# A nanobody against a cytidyltransferase-like domain

The starting design was a nanobody set against a cytidyltransferase-like domain-containing protein from Alphaproteobacteria, with both chains numbered sequentially.

Target: MDNLVLVSGGFDPLHSGHIALINEAAKHGEVIVLLNSDNWLRNKKGKEFLSFKERKIIMNSIKKVIDVIGFDDTDKTCIDGIKKTIKKYPDRVIKFANGGDRNNNTTPEVTFCLKNNVENLWGIGGDFKMNSSSWILENWTKIKGKVS

Starting nanobody: QVQLQESGGGLVQAGGSLRLSCAASGRTSSILASGWFRKAPGKEREFVAAIDQSSGKIYYADSVKGRFAFSRDNAKNTVYLQMNSLKPEDTAVYYCVALMPDPSSSNPFDFDDYWGQGTQVTVSS

Folding the sequences together gives this model.
């Protein structure tokens, strides 16, 4: 059985950068999405675009995603999601994707992974450049009244 | 992570001009887009103008096309909104907004909107 690769986030709204991230993660194993709660999104940006239920359905429809796991993110980490994955897949090798221009950052997730035999992957999706024109057209020109 | 400070608002007579500035500090190299919104009394907040940081393409609301000009100075981490031919209908609080990745997320494509405090523009008839 292939490795499992965990990718966390809100994925709200889903866009081509998220797909590029998932495709890159999939080179390292079967992708599991750790999906943040609506409350986490509300704390970040005032209101979620799509509810957790909708986001879970969408993420489960992505070809390379084999599971979508919700988790308790009240501590502002995805550690609960990593724990749930270890419990659900005890016989699988699990890796955690750290994306963007992050390198050797020490976060609670990185520390947890080191202590629990979860390999940290670095630079996942870092070469992809987001076309923010679509974001402006979809989210700014059509949406009124958003203040965070 | 990013702080936005607007300036340049004020009182001006109809037909006049103002230039708004928005200085960004913090993780400014991660800004993906910058924009201006406005809120007038009794109206919903509305989009005014924006720039895609990567391509440099600029977007305007129809109500301001030809009168407002968006520009940027990357060396100063500042964007500008030159407002010409101002009308009483342009009276509003103008907000600067920046789109960037959430630095607390391992997912570089989870984005946040960061908003300034706003600057009042009042156009008298």
């Amino acid at each position: 059985m292939d490795n499992l690769v965990l990718v966390s986030g809100g994925f709200d709204p889903l866009h081509s950068g998220h797909i590029a991230l998932i495709n890159e993660a999939a080179k390292h194993g079967e992708v599991i999405v750790l999906l943040n709660s609506d409350n986490w999104l509300r704390n970040k940006k005032g209101k979620e675009f799509l509810s957790f239920k909708e986001r879970k359905i969408i993420m489960n429809s992505i070809k390379k995603v084999i599971d979508v796991i919700g988790f308790d993110d009240t501590d502002k980490t995805c550690i609960d999601g990593i724990k749930k994955t270890i419990k659900k897949y005890p016989d699988r090798v699990i890796k955690f994707a750290n994306g963007g221009d992050r390198n050797n950052n020490t976060t609670p997730e990185v520390t947890f992974c080191l202590k629990n035999n979860v390999e940290n992957l670095w630079g996942i999706g870092g070469d992809f450049k987001m076309n923010s024109s679509s974001w402006i057209l979809e989210n700014w020109t059509k949406i009124k009244g958003k203040v965070s | 992570q990013v702080q936005l400070q607007e300036s340049g608002g004020g009182l001006v007579q109809a037909g006049g001009s103002l230039r708004l500035s928005c200085a960004a500090s913090g993780r400014t190299s991660s800004i993906l887009a910058s924009g201006w919104f406005r809120k007038a009394p009794g109206k919903e907040r509305e989009f005014v103008a924006a720039i895609d940081q990567s391509s440099g393409k600029i977007y305007y609301a129809d109500s301001v096309k030809g009168r407002f000009a968006f520009s940027r100075d990357n060396a100063k981490n500042t964007v500008y909104l030159q407002m010409n031919s101002l009308k009483p209908e342009d009276t509003a609080v103008y907000y600067c907004v920046a789109l960037m990745p959430d630095p607390s997320s391992s997912n570089p494509f989870d984005f946040d909107d960061y908003w300034g405090q706003g600057t009042q523009v009042t156009v008298s008839s």

The nanobody's CDR3 loop lay along the target's Ser8 to Leu21 stretch and reached Lys44. Its framework, CDR1 and CDR2 gathered around the target's Ile136, Leu137 and Trp140. All structures and binding effects here were computed rather than measured, and may be mistaken.

## CDR3 and the flanking loops

The first variant combined p.Asp52Ser and p.Asp110Arg. In CDR2, Asp52 had hydrogen-bonded to target Ser132 and Ser133, while Asp110 in CDR3 bonded to the backbone of target Gly10. Once both changes were made, the predicted interaction was undermined. No reliable pose emerged, though arginine may suit a backbone-binding aspartate's site poorly.

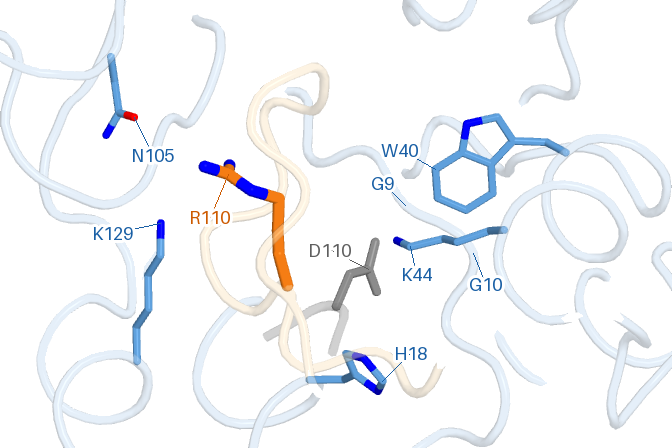
The p.Asp110Arg change near target Gly9, Gly10 and Lys44, with the old side chain gray, the new one orange and target residues blue. Only one of the repeated predictions is pictured each time, with dashes for its possible hydrogen bonds; some don't hold up in repeat predictions, and the text doesn't count them.

Next came p.Ser106Pro and p.Phe109Gly. Ser106 had bonded to target Ser8 and Gly99, and Phe109 had rested against target His15, Gly17, His18, Leu21 and Phe128. Modelled binding dropped. The placement was uncertain, but removing the ring plausibly left that patch unfilled.

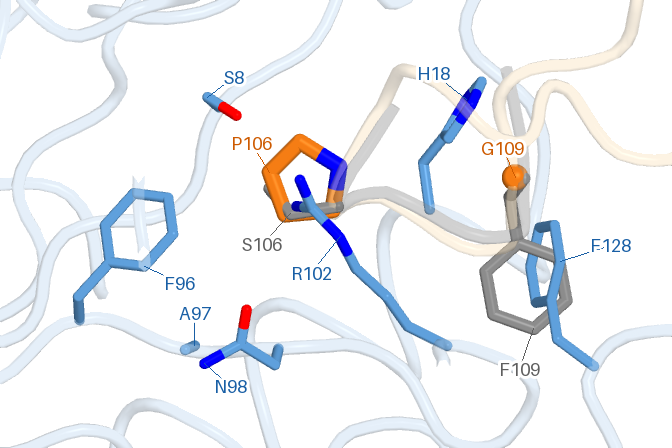
Changes p.Ser106Pro and p.Phe109Gly with target Ser8, His18, Phe96 and Phe128.

The p.Ser106Pro change returned with p.Asp112Glu, at a residue that had leaned on target Lys44. For predicted binding, the pair was neutral and was not kept. Pro106 retained the Gly99 backbone bond and lay against target Phe96 and Arg102, while Glu112 only grazed Lys44. Proline's tolerance here pointed to the loss of Phe109 as the previous variant's problem.

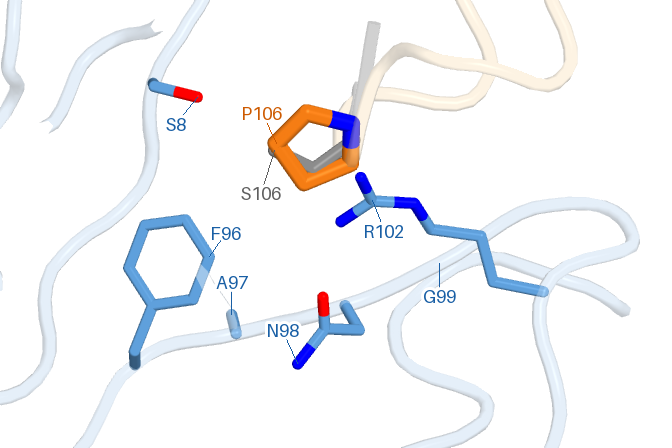
The p.Ser106Pro change beside target Ser8, Phe96, Gly99 and Arg102.

With p.Asp52Thr and p.Asp110Tyr, the aspartates facing target Ser133 and Gly10 were replaced again. The computed interaction weakened. Without a dependable pose, their effects could not be separated.

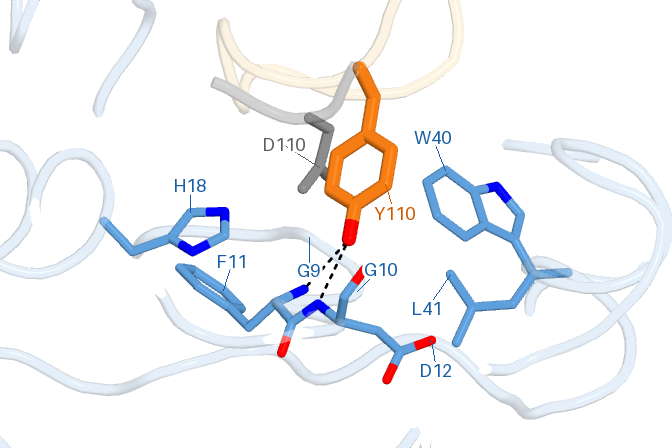
The p.Asp110Tyr change near target Gly10, Asp12 and Trp40.

Another variant carried p.Pro103Asp and p.Ser104Asp. Pro103 had bonded through its backbone to target Arg102, which Ser104 merely brushed. Binding fell, per the model, and no clear pose formed. Extra negative charge in an already acidic loop, or the loss of proline's stiffness, may have been responsible.

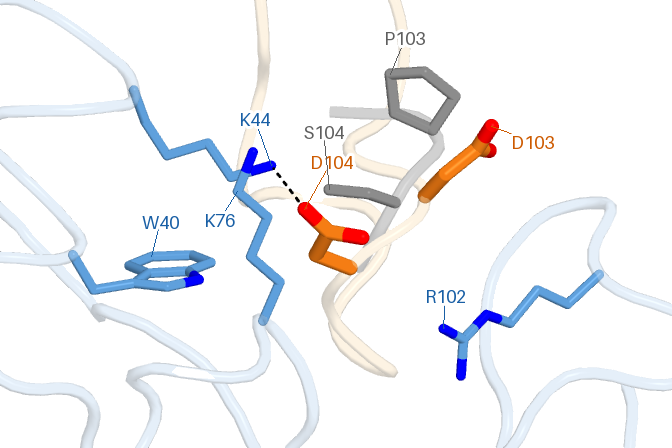
Changes p.Pro103Asp and p.Ser104Asp with target Lys44, Lys76 and Arg102.

The pair p.Ser34Met and p.Ser106Gly altered a CDR1 residue skimming target Trp140 and the serine bonded to target Ser8. For expected binding, this was detrimental. The pose was unresolved; glycine may have loosened the loop where proline had not.

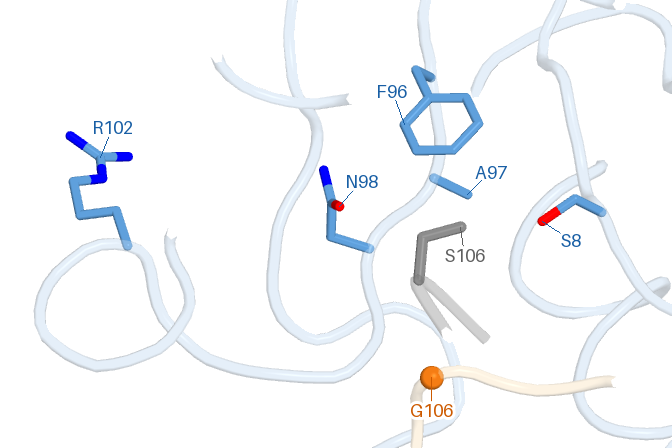
The p.Ser106Gly change beside target Ser8, Phe96 and Arg102.

Then came p.Leu99Trp and p.Phe111Ser. Leu99 had touched target Trp135 and Trp140, and Phe111 had covered target His15, Met130 and Trp135. With both in place, the predicted interaction suffered. No trustworthy pose was found, but tryptophan could have crowded one site while serine left the other bare.

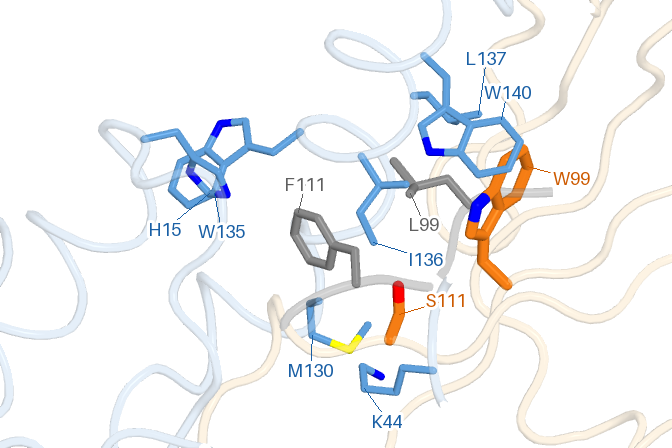
Changes p.Leu99Trp and p.Phe111Ser among target Met130, Trp135 and Trp140.

The changes p.Ser104Asp and p.Ser105Tyr replaced two serines beside target Arg102, to which Ser105 had bonded through its backbone. Modelled binding declined, with no settled pose to explain it. Both variants carrying Asp104 had now lost ground, though neither isolated it.

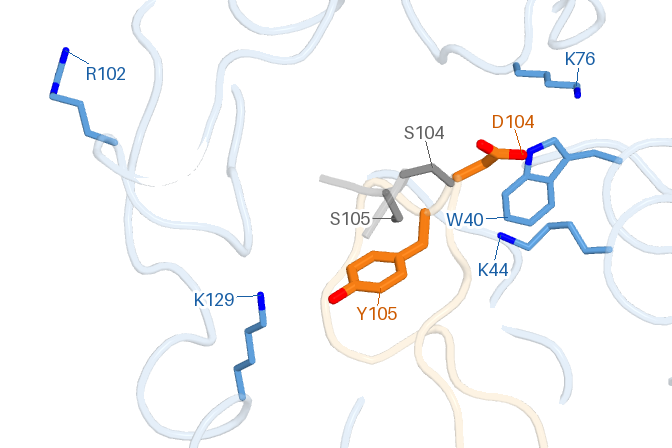
Changes p.Ser104Asp and p.Ser105Tyr with target Lys76, Arg102 and Lys129.

Next, p.Ile58Thr, at a CDR2 position without steady target contact, joined p.Phe111Leu, at the ring covering target His15, Met130 and Trp135. For predicted binding, the pair was beneficial, and it became the best design so far. Thr58 stayed clear of the target, while Leu111 touched Met130 and bonded through its backbone to target Lys44. A smaller hydrophobic residue may have let the loop settle, although Thr58 could have helped indirectly.

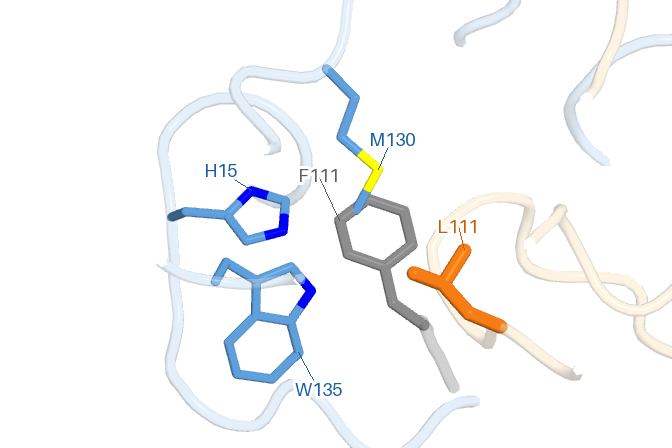
The p.Phe111Leu change against target His15, Met130 and Trp135.

## CDR3 along the Ser8 strand

On that new background came p.Ser105Asn and p.Asp110Gly. Ser105 had still bonded to target Arg102, and Asp110 had bonded to target Gly10 and touched Trp40. Once these changes were made, the predicted interaction was badly undermined. The pose was unreliable, but glycine has no side chain to replace aspartate's.

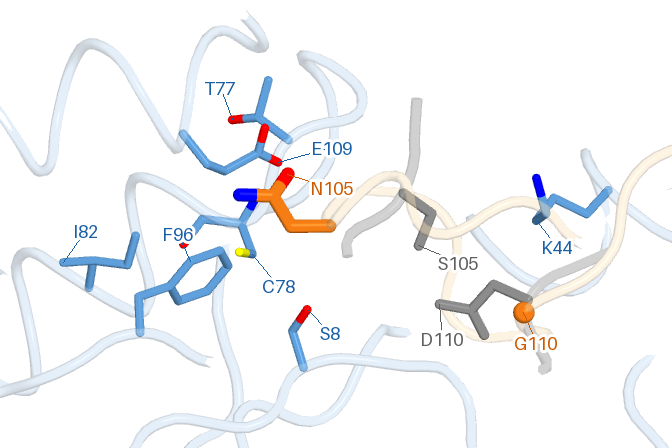
Changes p.Ser105Asn and p.Asp110Gly, with the variant laid onto the earlier design's pose near target Ser8, Lys44 and Phe96.

The following variant paired p.Ser106Arg and p.Asp110Asn, at the residues bonded to target Ser8 and Gly10. Modelled binding dropped sharply, again without a credible pose. Arginine may have been too long, or position 110 may have needed its charge as well as its shape.

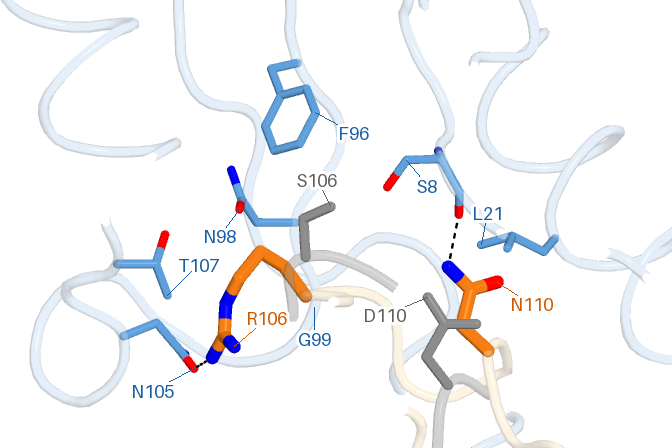
Changes p.Ser106Arg and p.Asp110Asn with target Ser8, Phe96 and Gly99.

Then p.Ser34Leu, at the light contact with target Trp140, accompanied p.Asn107Asp, at a residue that had bonded to the backbone of target Ser8 and touched Gly9. The pair benefited predicted binding and was carried forward. Leu34 still only brushed Trp140, whereas Asp107 bonded to target His18 and the backbones of Ser8 and Phe11. Carboxylates readily accept hydrogen bonds from backbone amides and histidine, making Asp107 the likelier contributor. The loop also shifted, with Ser104 gaining a bond to target Glu109 and Ser106 losing its bond to Gly99.

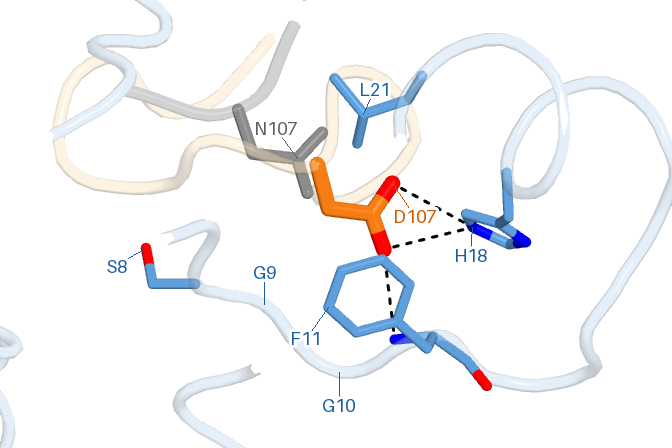
The p.Asn107Asp change among target Ser8, Phe11 and His18.

## The Trp140 face and CDR3

Next were p.Asp52Leu and p.Leu99Arg. By then, Asp52 had come to rest on target Leu137, and Leu99 on target Trp140. With both changes made, the computed interaction was strengthened, giving a new best design so far. Leu52 met target Ile136 and Leu137, a greasy surface that probably suited it better than a charge. Arg99 lay along Ile136 and Trp140, bonding to target Asn139 and the backbones of Ile136 and Glu138. Arginine's long stem and polar tip could serve both roles, but neither change was tested alone.

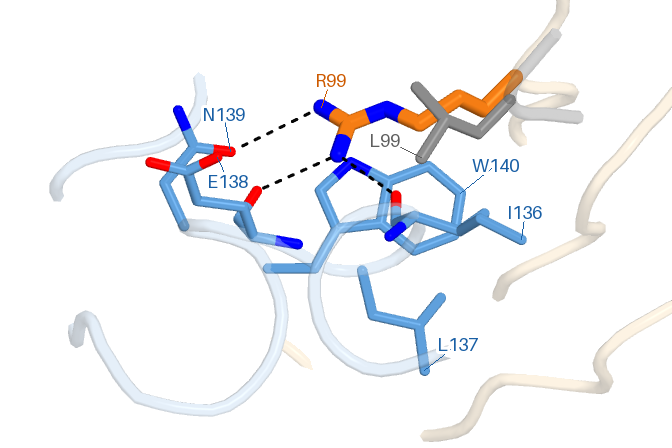
The p.Leu99Arg change beside target Ile136, Glu138, Asn139 and Trp140.

The changes p.Asp107Ala and p.Asp110Tyr replaced the aspartate bonded to target Phe11 and His18 and the one bonded to target Gly10. Binding fell steeply, per the model. Ala107 merely touched target Leu21, while Tyr110 bonded to the backbone of target Asp12 and lay against Trp40, Leu41 and Lys44. These contacts apparently could not make up for the lost carboxylates.

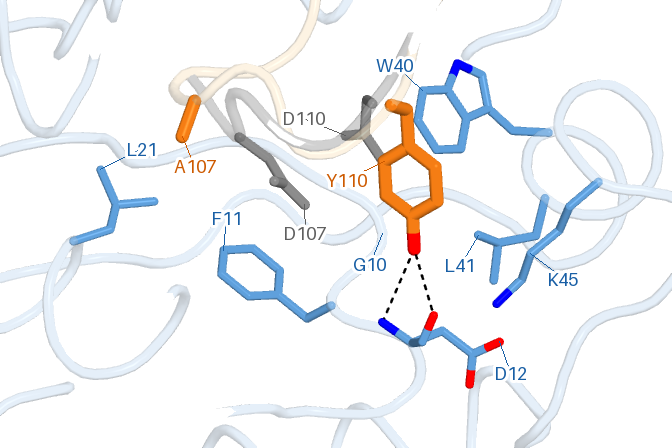
Changes p.Asp107Ala and p.Asp110Tyr with target Gly10, Phe11, Asp12, Leu21 and Trp40.

In p.Tyr59Phe with p.Pro103Thr, the old residues had rested on target Leu137 and Thr107, respectively. For expected binding, the pair was detrimental. Phe59 kept its contact, but Thr103 only skimmed target Gly99 and Thr107. As with the earlier aspartate at 103, losing proline may have relaxed the loop.

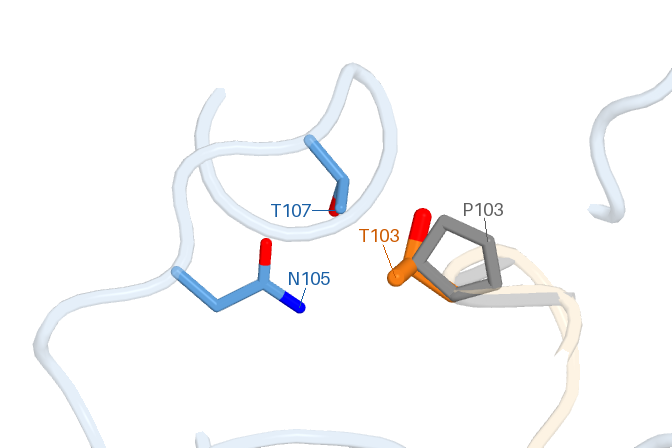
The p.Pro103Thr change near target Asn105 and Thr107.

Then came p.Leu52Phe, at the contact with target Ile136 and Leu137, and p.Ser104Lys, at the bond to target Glu109. Once they were made, the predicted interaction weakened. Phe52 additionally reached target Ser133, and Lys104 bonded to the backbone of target Lys76. Losing the Glu109 bond and Pro103's contact with target Thr107 may have outweighed those gains.

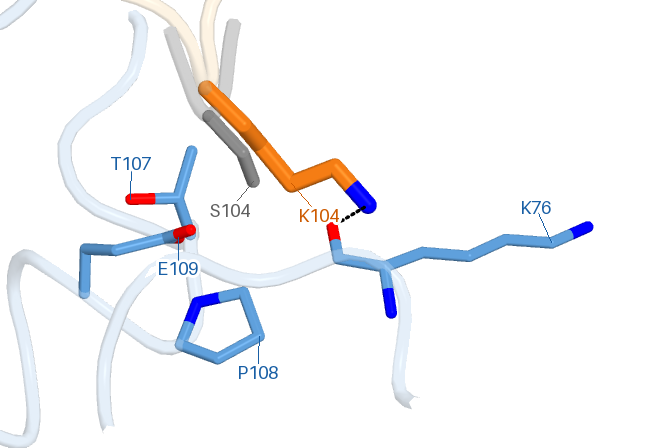
The p.Ser104Lys change among target Lys76, Thr107 and Glu109.

The pair p.Phe109Leu and p.Leu111Asn altered the ring spanning target His15, Gly17, His18, Phe128, Met130 and Trp135, and the leucine touching Trp135. Modelled binding dropped heavily. Leu109 reached only His15 and Trp135, and Asn111 hardly met target Lys44. Both changes probably stripped away hydrophobic cover, echoing the earlier Gly109 and Ser111 variants.

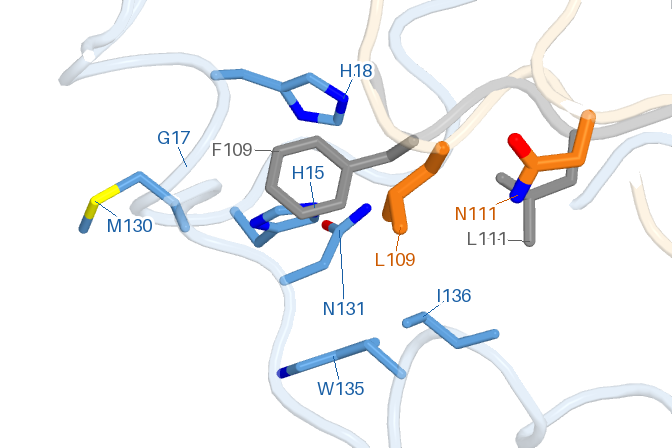
Changes p.Phe109Leu and p.Leu111Asn with target His15, His18, Met130 and Trp135.

## The whole interface

The best design overall carried p.Ser34Leu, p.Asp52Leu, p.Ile58Thr, p.Leu99Arg, p.Asn107Asp and p.Phe111Leu. Its predicted binding was far better than the starting design's, with moderate confidence in the modelled interface.

Final nanobody: QVQLQESGGGLVQAGGSLRLSCAASGRTSSILALGWFRKAPGKEREFVAAILQSSGKTYYADSVKGRFAFSRDNAKNTVYLQMNSLKPEDTAVYYCVARMPDPSSSDPFDLDDYWGQGTQVTVSS

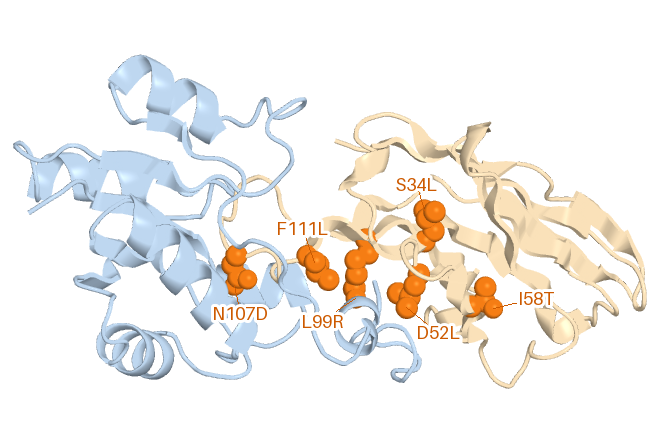
The whole final complex, with the target pale blue, the binder pale orange and side chains that differ from the start as orange spheres.

Since every variant carried paired changes, preferences at single positions remained inferences. The predictions favored aspartates at binder positions 107 and 110, facing the target's Ser8 to Phe11 backbone and His18. They favored phenylalanine at 109 and leucine at 111 over the target patch around His15, Met130 and Trp135. On the target's Ile136 to Trp140 face, they favored leucine at 52 and arginine at 99, with framework Phe37 and Phe47 against Trp140.

The predictions also supported keeping Pro103 and the small serines at 104 to 106, although proline was tolerated at 106. They argued against replacing Asp110, shrinking Phe109, making position 111 polar, or putting charged or bulky side chains on that serine stretch.